# A nanobody interface with an *Alteromonas* antitoxin domain

The target was an *Alteromonas* protein containing an antitoxin Xre/MbcA/ParS-like toxin-binding domain, and its sequence may represent only one domain of the protein.

Target sequence: MTNAELVELLGISVSTLSRRANAGKLGVGESEKVVRLVQMINAGITLFDGNKEKAMSWLKSPSRGLNGIQPITMISTYAGTSEVLAFIGRLEHGVYC

Starting nanobody (VHH): DVQLVESGGGLVHPGGSLRLSCAASGRTSSIHNMGWFRQAPGKDREFVAAINLYIDLTYYADSVQGRFTISRDNDKNSVYLQMNSLKPEDTAVYYCAASRVLRRRLRLDEVTYWGRGTQVTVSS

Predicted structure:
């Protein structure tokens, strides 16, 4: 994810996020959204064997396993993020269907 | 249920190329991984390449890495194996395989459906 895309999704710069997080000065909504974003990105990177470019491409593309929704947009809610993380978990652990 | 039909096999000289196709039909919404295995006479069936149909993660056996490329048609349930720089050691029957297990990688012990196979012969 580019810094510009991150700014757009979160509404603040990466450097501002880092400074505010280090100083404990993120608002509750900002902190929760940042945590969800980091969780989703890290899970995606692991899913793609450490390949950040492929992980970001998948997160930004409509997903078959998520009803055609782009996973990255699902950080807007806790429920949406949990749905993406659960889907990734099913892929990692395997589910007989 | 699900049927897998391979095509594109044949005879080619060493260093040549072939493109295998596998078309899936039937209840294709139940398959989550597709790939290719091969079997040479007197040997066990071995993994070649696979693609996860949900996230397009691709991966390859070490012996074909850099020479073979797996891909799929976004509009259809078909996968393709582009085989470049073919060697006599690649001679085998190539089988399309699919799995109903929702997992990021295809495992031999989880293959649910097999094609009939297509012969690839690399010979001078």
């Amino acid at each position: 994810m580019t810094n510009a895309e991150l700014v757009e999704l979160l509404g603040i710069s990466v450097s501002t996020l880092s400074r505010r997080a280090n100083a404990g000065k993120l608002g509750v909504g900002e902190s929760e959204k940042v945590v969800r974003l980091v969780q989703m990105i890290n899970a995606g990177i692991t899913l793609f064997d450490g390949n950040k470019e492929k992980a970001m491409s998948w997160l930004k593309s409509p997903s078959r396993g998520l009803n055609g929704i782009q996973p990255i947009t699902m950080i807007s809610t806790y429920a949406g993020t949990s749905e993406v993380l659960a889907f990734i978990g099913r892929l990692e652990h395997g589910v007989y269907c | 249920d699900v049927q897998l039909v391979e095509s594109g096999g044949g005879l080619v000289h060493p260093g040549g190329s072939l493109r295998l196709s596998c078309a899936a039909s039937g209840r294709t919404s139940s398959i989550h991984n597709m790939g290719w295995f091969r079997q040479a006479p007197g040997k066990d069936r071995e993994f070649v390449a696979a693609i996860n149909l949900y996230i397009d993660l691709t991966y390859y056996a070490d012996s074909v890495q850099g020479r073979f490329t797996i891909s799929r048609d976004n509009d259809k349930n078909s996968v393709y194996l582009q085989m470049n720089s073919l060697k006599p050691e690649d001679t085998a029957v190539y089988y399309c395989a699919a799995s109903r297990v929702l997992r990021r990688r295809l495992r031999l012990d989880e293959v649910t459906y097999w094609g009939r196979g297509t012969q690839v012969t690399v010979s001078s």

The site combined helical residues, including Leu47, Phe48, Trp58, Phe87 and Leu91, with loop residues such as Asp49, Arg64 and Gly94 to Cys97. Numbering is sequential along each chain, not by an antibody scheme. Nothing here was measured: the structures were computed, as were the verdicts on each interface. All changes were made in the nanobody, and each mutant was compared with the working design, the best found up to that point.

## The CDR2 and CDR3 contact surface

The mutant combining p.Asn52Leu and p.Glu110Tyr ranked far lower than the starting design. Asn52 in CDR2 had only grazed target Leu91, and Glu110 in CDR3 had only grazed target Tyr96. The mutant could not be placed reliably on the target, a result that such faint contacts did not explain.

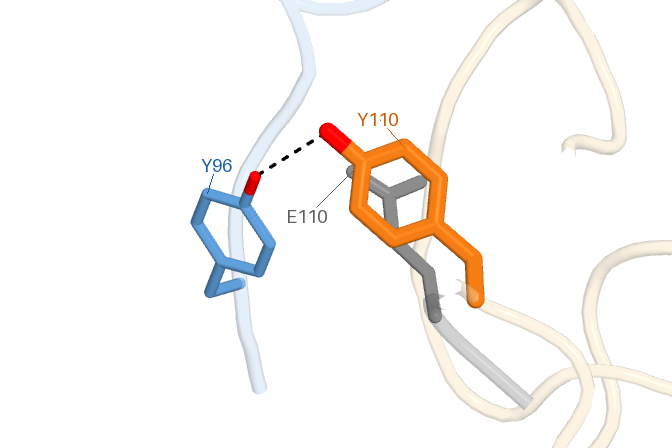
The p.Glu110Tyr change beside target Tyr96, with the old side chain gray, the new one orange and target residues blue. These views use one predicted model apiece and draw its polar contacts as dashes; only those that persist from model to model count as bonds in the text.

With p.Asp109Glu, the ranking was essentially unchanged. Neither acid made a steady target contact from this CDR3 position, so the extra methylene probably had little to act on. Framework Arg72 came near the like-charged target Arg64, and the change was not retained.

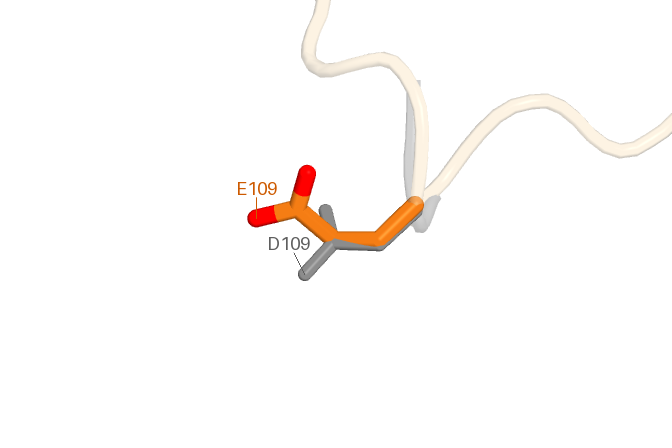
The p.Asp109Glu change, with no target residue near enough to draw.

Together, p.Ile55Thr, p.Thr58Arg and p.Leu102Tyr produced a large predicted loss. In CDR2, Ile55 had nestled against target Leu47, Phe48, Trp58 and Leu91, while Thr58 brushed target Lys54. In CDR3, Leu102 had lain against target Leu91 and formed a backbone hydrogen bond with target Val95. No dependable complex emerged. Added polarity in a hydrophobic patch, a positive charge near lysine and a bulky ring were all plausible causes.

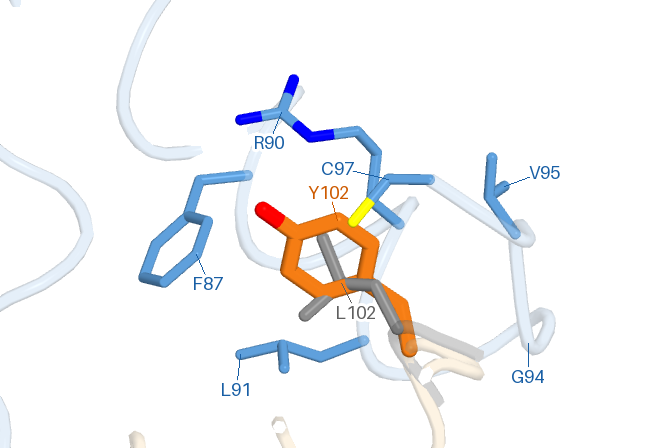
The p.Leu102Tyr change among target Phe87, Arg90, Leu91, Val95 and Cys97.

The pair p.Asn52Tyr and p.Arg104Thr was predicted to diminish binding severely. Arg104 in CDR3 had formed salt bridges with target Asp49 and Glu92, rested on target Leu47 and Leu91, and hydrogen-bonded to both leucines' backbones. Threonine lacks its reach and charge, although the ring at 52 may also have contributed. The binding mode became uncertain.

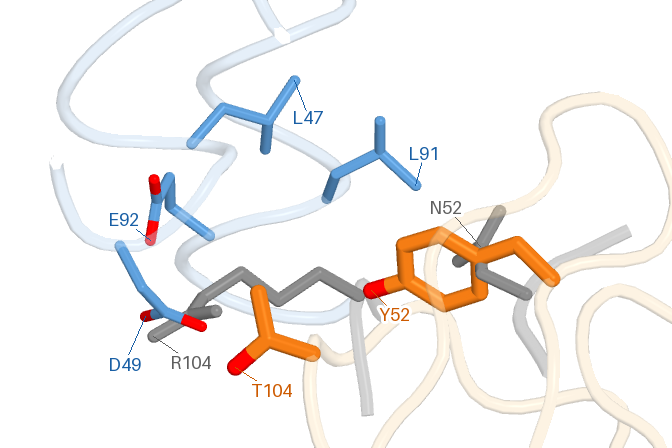
The p.Arg104Thr and p.Asn52Tyr changes, overlaid on the earlier pose, with target Leu47, Asp49, Leu91 and Glu92.

On its own, p.Arg103Trp ranked much lower. Arg103 had lain across target Gly94 and hydrogen-bonded to the backbone of target His93. The tryptophan mutant had no convincing placement, suggesting that this edge suited a flexible hydrogen-bond donor better than a rigid ring system.

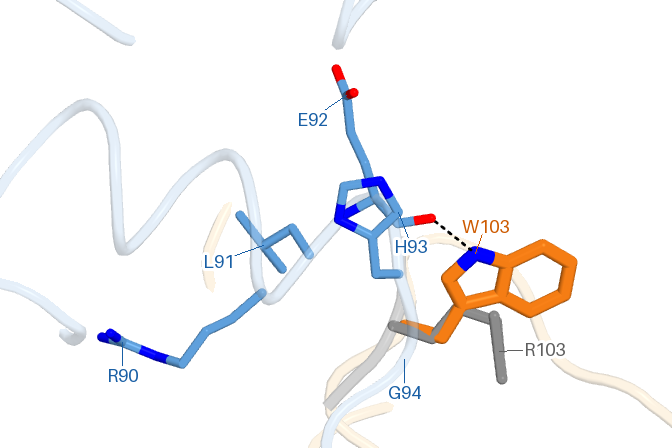
The p.Arg103Trp change near target Glu92, His93 and Gly94.

## CDR2 and the hydrophobic patch

With p.Tyr54Leu and p.Leu57Phe, the modelled interaction got stronger, and this mutant became the working design. Leu54 kept the tyrosine's contact with target Phe87 but gave up target Arg64 and Gly65. Phe57 stayed against target Phe48 and also reached target Asp49. Nanobody Ile55 gained contact with Phe87, while nanobody Arg104 lost its salt bridge to target Glu92. Better hydrophobic fit may have outweighed those losses, but neither change could be credited separately.

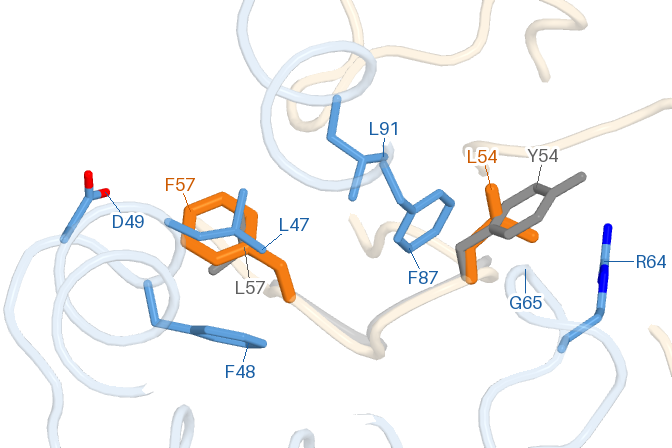
The p.Tyr54Leu and p.Leu57Phe changes with target Phe48, Asp49, Arg64, Gly65 and Phe87.

Combining p.Leu54Thr, p.Ile55Leu and p.Leu102Gln was expected to hurt badly. The original residues had covered much of the target's nonpolar surface, including Phe48, Trp58, Phe87, Leu91 and Val95. Two replacements added polarity and the other moved a side-chain branch, any of which might have spoiled the fit. No trustworthy arrangement remained to inspect.

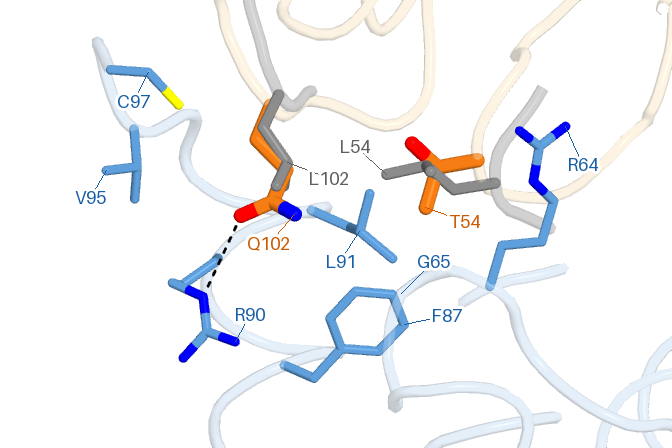
The p.Leu102Gln and p.Leu54Thr changes near target Phe87, Arg90, Leu91 and Val95.

The mutant carrying p.Ile55Val and p.Phe57Leu ranked lower. Valine, one carbon shorter than isoleucine, still met target Phe48, Trp58 and Phe87 but no longer reached target Leu47 or Leu91. Leu57 kept Phe48 and lost target Asp49. A new backbone hydrogen bond between nanobody Ser29 and target Arg64 apparently did not offset the thinner packing.

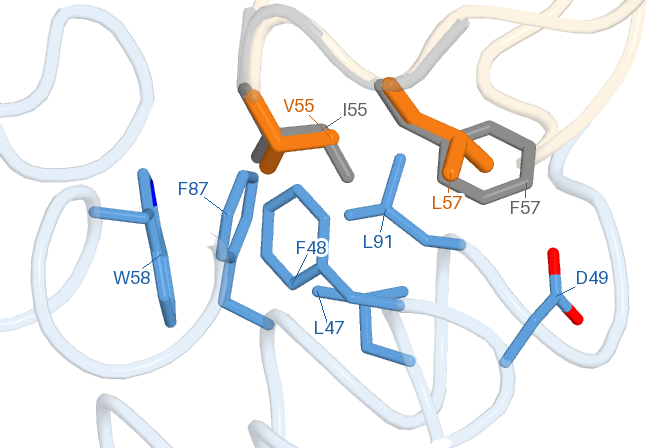
The p.Ile55Val and p.Phe57Leu changes with target Leu47, Phe48, Asp49, Trp58 and Leu91.

## CDR3 and its CDR2 neighbours

A large predicted loss followed p.Asn52Val and p.Arg100Ile. Val52 remained marginal to target Leu91, while Ile100 exchanged a faint contact with target Cys97 for packing against target Tyr96. CDR2 gained contacts with target Arg64 and Gly65, including a salt bridge from nanobody Asp56, although nanobody Leu102 lost target Arg90. These contacts did not account for so steep a fall.

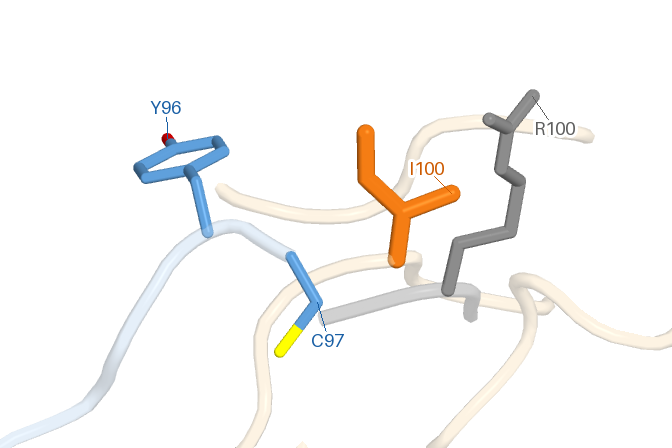
The p.Arg100Ile change beside target Tyr96 and Cys97.

The set p.Asn52Ser, p.Arg103Leu and p.Arg104Phe ranked far lower, and its position on the target was unresolved. Nonpolar side chains could reproduce neither the hydrogen bond from Arg103 to target His93 nor the salt bridge from Arg104 to target Asp49. Every mutant lacking Asn52 had also fared very poorly, so that residue might support the CDR2 conformation, though it was never changed alone.

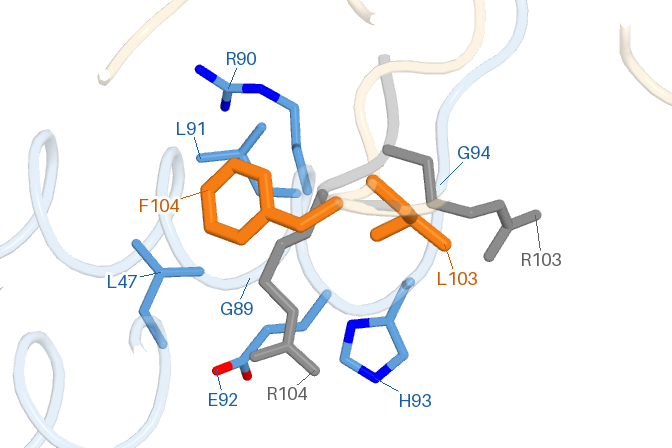
The p.Arg104Phe and p.Arg103Leu changes, overlaid on the earlier pose, near target Leu47 and Leu91 to Gly94.

The single change p.Leu102Ile brought no clear predicted gain or loss and was not kept. Isoleucine preserved the packing against target Arg90 and Leu91 and the backbone hydrogen bond with target Val95, while trading side-chain contact with Val95 for target Cys97. The position seemed to accept either isomer.

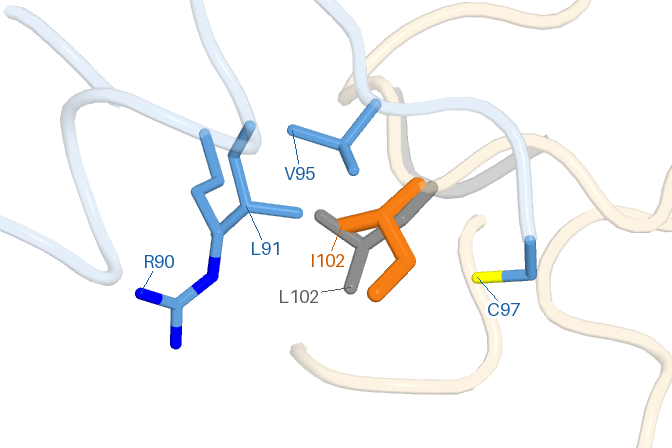
The p.Leu102Ile change with target Arg90, Leu91, Val95 and Cys97.

With p.Leu53Asp and p.Phe57Tyr, the ranking stayed about level. Asp53 made a backbone hydrogen bond with target Arg64, where leucine had lacked a steady contact. Tyr57 remained against target Phe48 and hydrogen-bonded to target Asp49. CDR3 gained bonds to the backbones of target Glu92 and Cys97 but lost packing on target Arg90. Exposed hydrogen bonds compete with water, which may explain why the working design was not displaced.

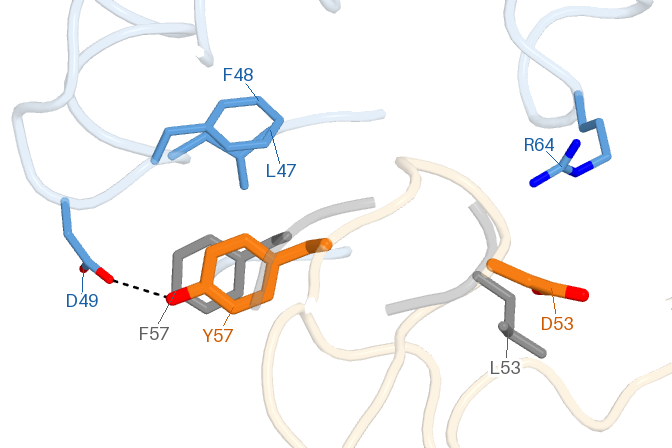
The p.Phe57Tyr and p.Leu53Asp changes with target Phe48, Asp49 and Arg64.

The modelled interaction got weaker with p.Ser29Thr, p.Phe57Asn and p.Arg104Asn. Position 29 in CDR1 still only skimmed target Arg64. Asn57 kept target Phe48 and replaced contact with target Asp49 by a hydrogen bond to target Lys54. Asn104 preserved the packing and backbone bonds with target Leu47 and Leu91 but lost the Asp49 salt bridge. The missing charge was a plausible cause, although it was not isolated.

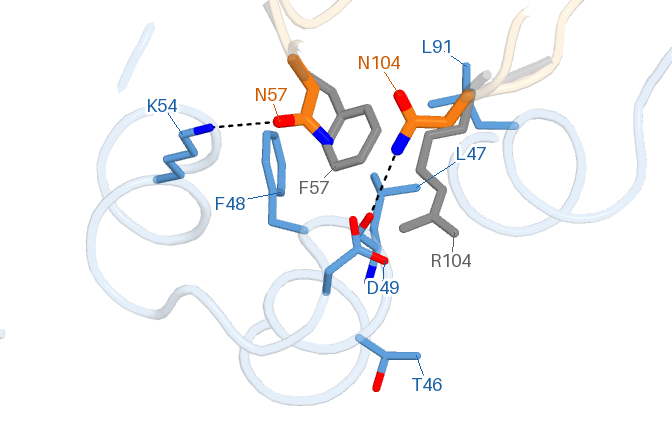
The p.Arg104Asn and p.Phe57Asn changes with target Leu47, Phe48, Asp49, Lys54 and Leu91.

Alone, p.Arg104Lys was predicted to boost binding, and it entered the working design. Lysine maintained the salt bridge to target Asp49 and the interactions with target Leu47 and Leu91. Elsewhere, nanobody Ser29 gained a backbone hydrogen bond with target Arg64. The unchanged local contacts did not explain the improvement, though a slimmer cation may have fitted more easily.

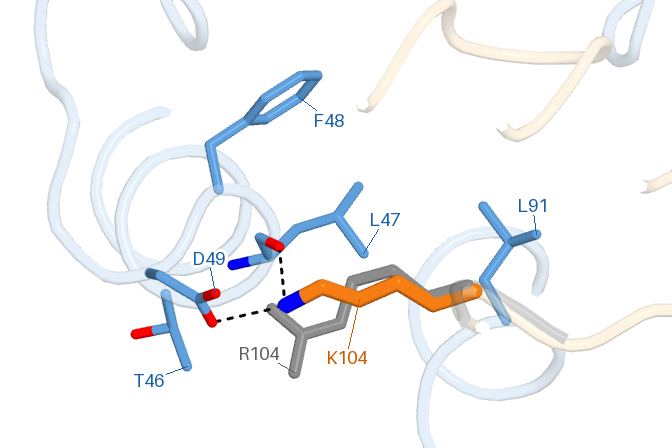
The p.Arg104Lys change with target Thr46, Leu47, Asp49 and Leu91.

## CDR1 and the rim of the interface

The change p.Glu110Asp made no appreciable difference to the ranking and was set aside. Glutamate had no steady target contact in this design, and aspartate only brushed target Tyr96. Shortening a peripheral acid apparently mattered little.

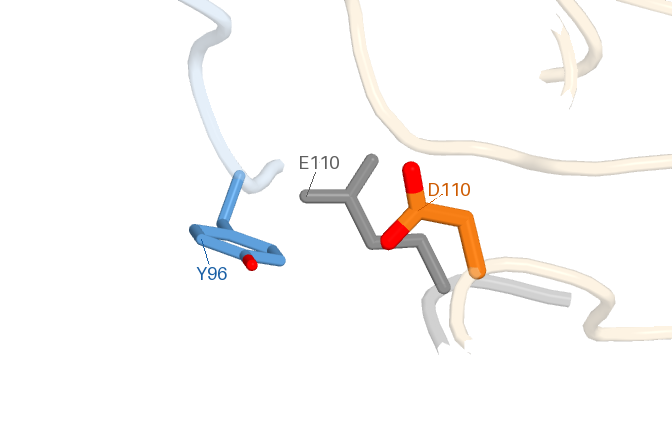
The p.Glu110Asp change near target Tyr96.

The pair p.Thr28Leu and p.Leu53Tyr was expected to hurt. Both positions had been in faint contact with target Arg64, which Leu28 lost and Tyr53 did not improve. Nanobody Ser29 and Ile31 lost their backbone hydrogen bonds to Arg64, and nanobody Phe57 lost target Asp49. The larger side chains may have nudged the neighbouring loops.

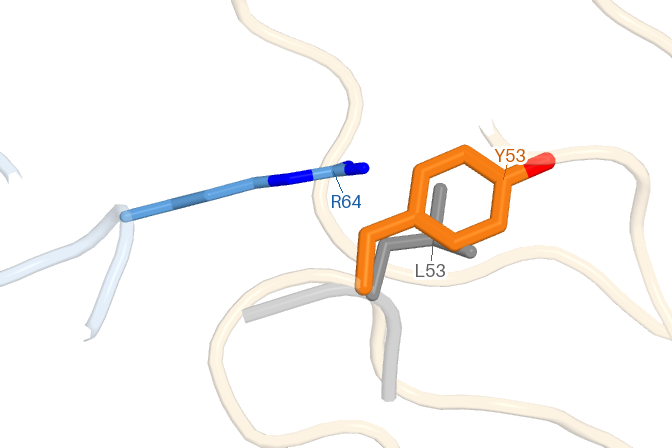
The p.Leu53Tyr change beside target Arg64.

Together, p.Ile31Leu, p.Phe57Asn and p.Leu102Ile gave a predicted gain and were carried forward. Leu31 gave up the backbone bond to target Arg64, while Asn57 again met target Phe48 and hydrogen-bonded to target Lys54. Ile102 kept target Arg90 and Leu91, added target Cys97 and restored the backbone bond with target Val95, absent from the preceding working design. Nanobody Lys104 gained a hydrogen bond to the backbone of target Thr46, plus packing and a salt bridge with target Glu92, although nanobody Ile55 lost Leu91.

Ile102 had earlier been neutral, and Asn57 had appeared in a lower-ranked mutant. The gain may therefore have depended on their new context, including Leu31 and Lys104.

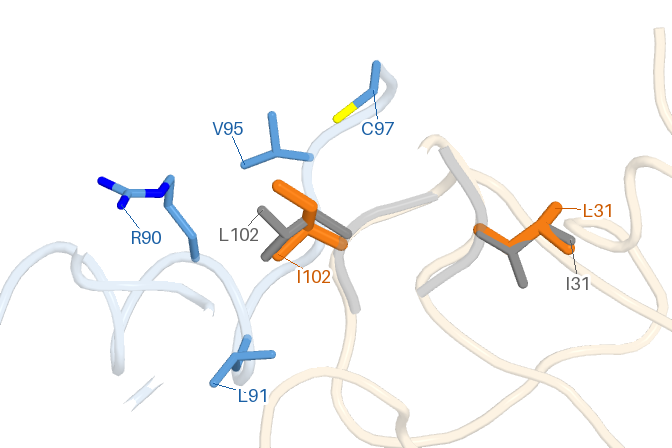
The p.Leu102Ile and p.Ile31Leu changes, with target Arg90, Leu91, Val95 and Cys97.

## What the target wants from a binder

The best design overall carried p.Ile31Leu, p.Tyr54Leu, p.Leu57Asn, p.Leu102Ile and p.Arg104Lys relative to the start. It ranked far higher than the starting nanobody, and its interface was predicted with confidence.

Final sequence: DVQLVESGGGLVHPGGSLRLSCAASGRTSSLHNMGWFRQAPGKDREFVAAINLLIDNTYYADSVQGRFTISRDNDKNSVYLQMNSLKPEDTAVYYCAASRVIRKRLRLDEVTYWGRGTQVTVSS

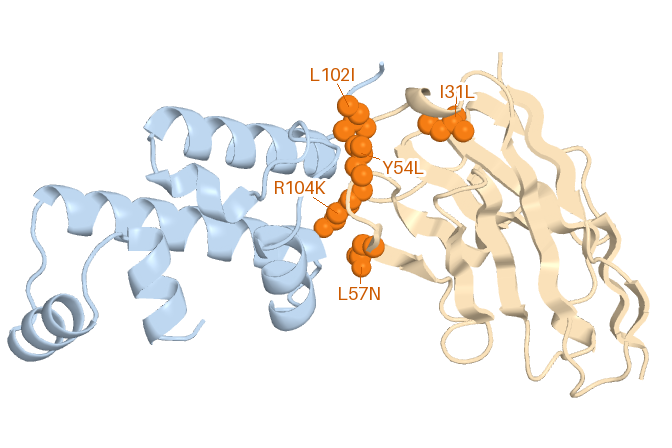
The final complex, with the target pale blue, the nanobody pale orange and side chains that differ from the start as orange spheres.

In CDR2, the predictions favored aliphatic packing, with Leu54 against target Phe87 and Ile55 against target Leu47, Phe48 and Trp58. Position 57 contacted target Phe48 with varied side chains and could also hydrogen-bond to a neighbouring charged residue.

In CDR3, they favored leucine or isoleucine at 102 against target Leu91, with the backbone paired to target Val95, and arginine at 103 bonding to the backbone of target His93. Position 104 suited a long cation, preferably lysine, reaching target Asp49 and Glu92. Nanobody Val101 against target Tyr96 and Arg105 paired with Asp49 persisted but were never varied.

The predictions argued most directly against tryptophan at 103. Evidence from combined changes also discouraged replacing Asn52 or Ile55, placing polar or aromatic residues at 102, and removing the charge at 104. Swapping the acids at 109 and 110 offered no predicted benefit.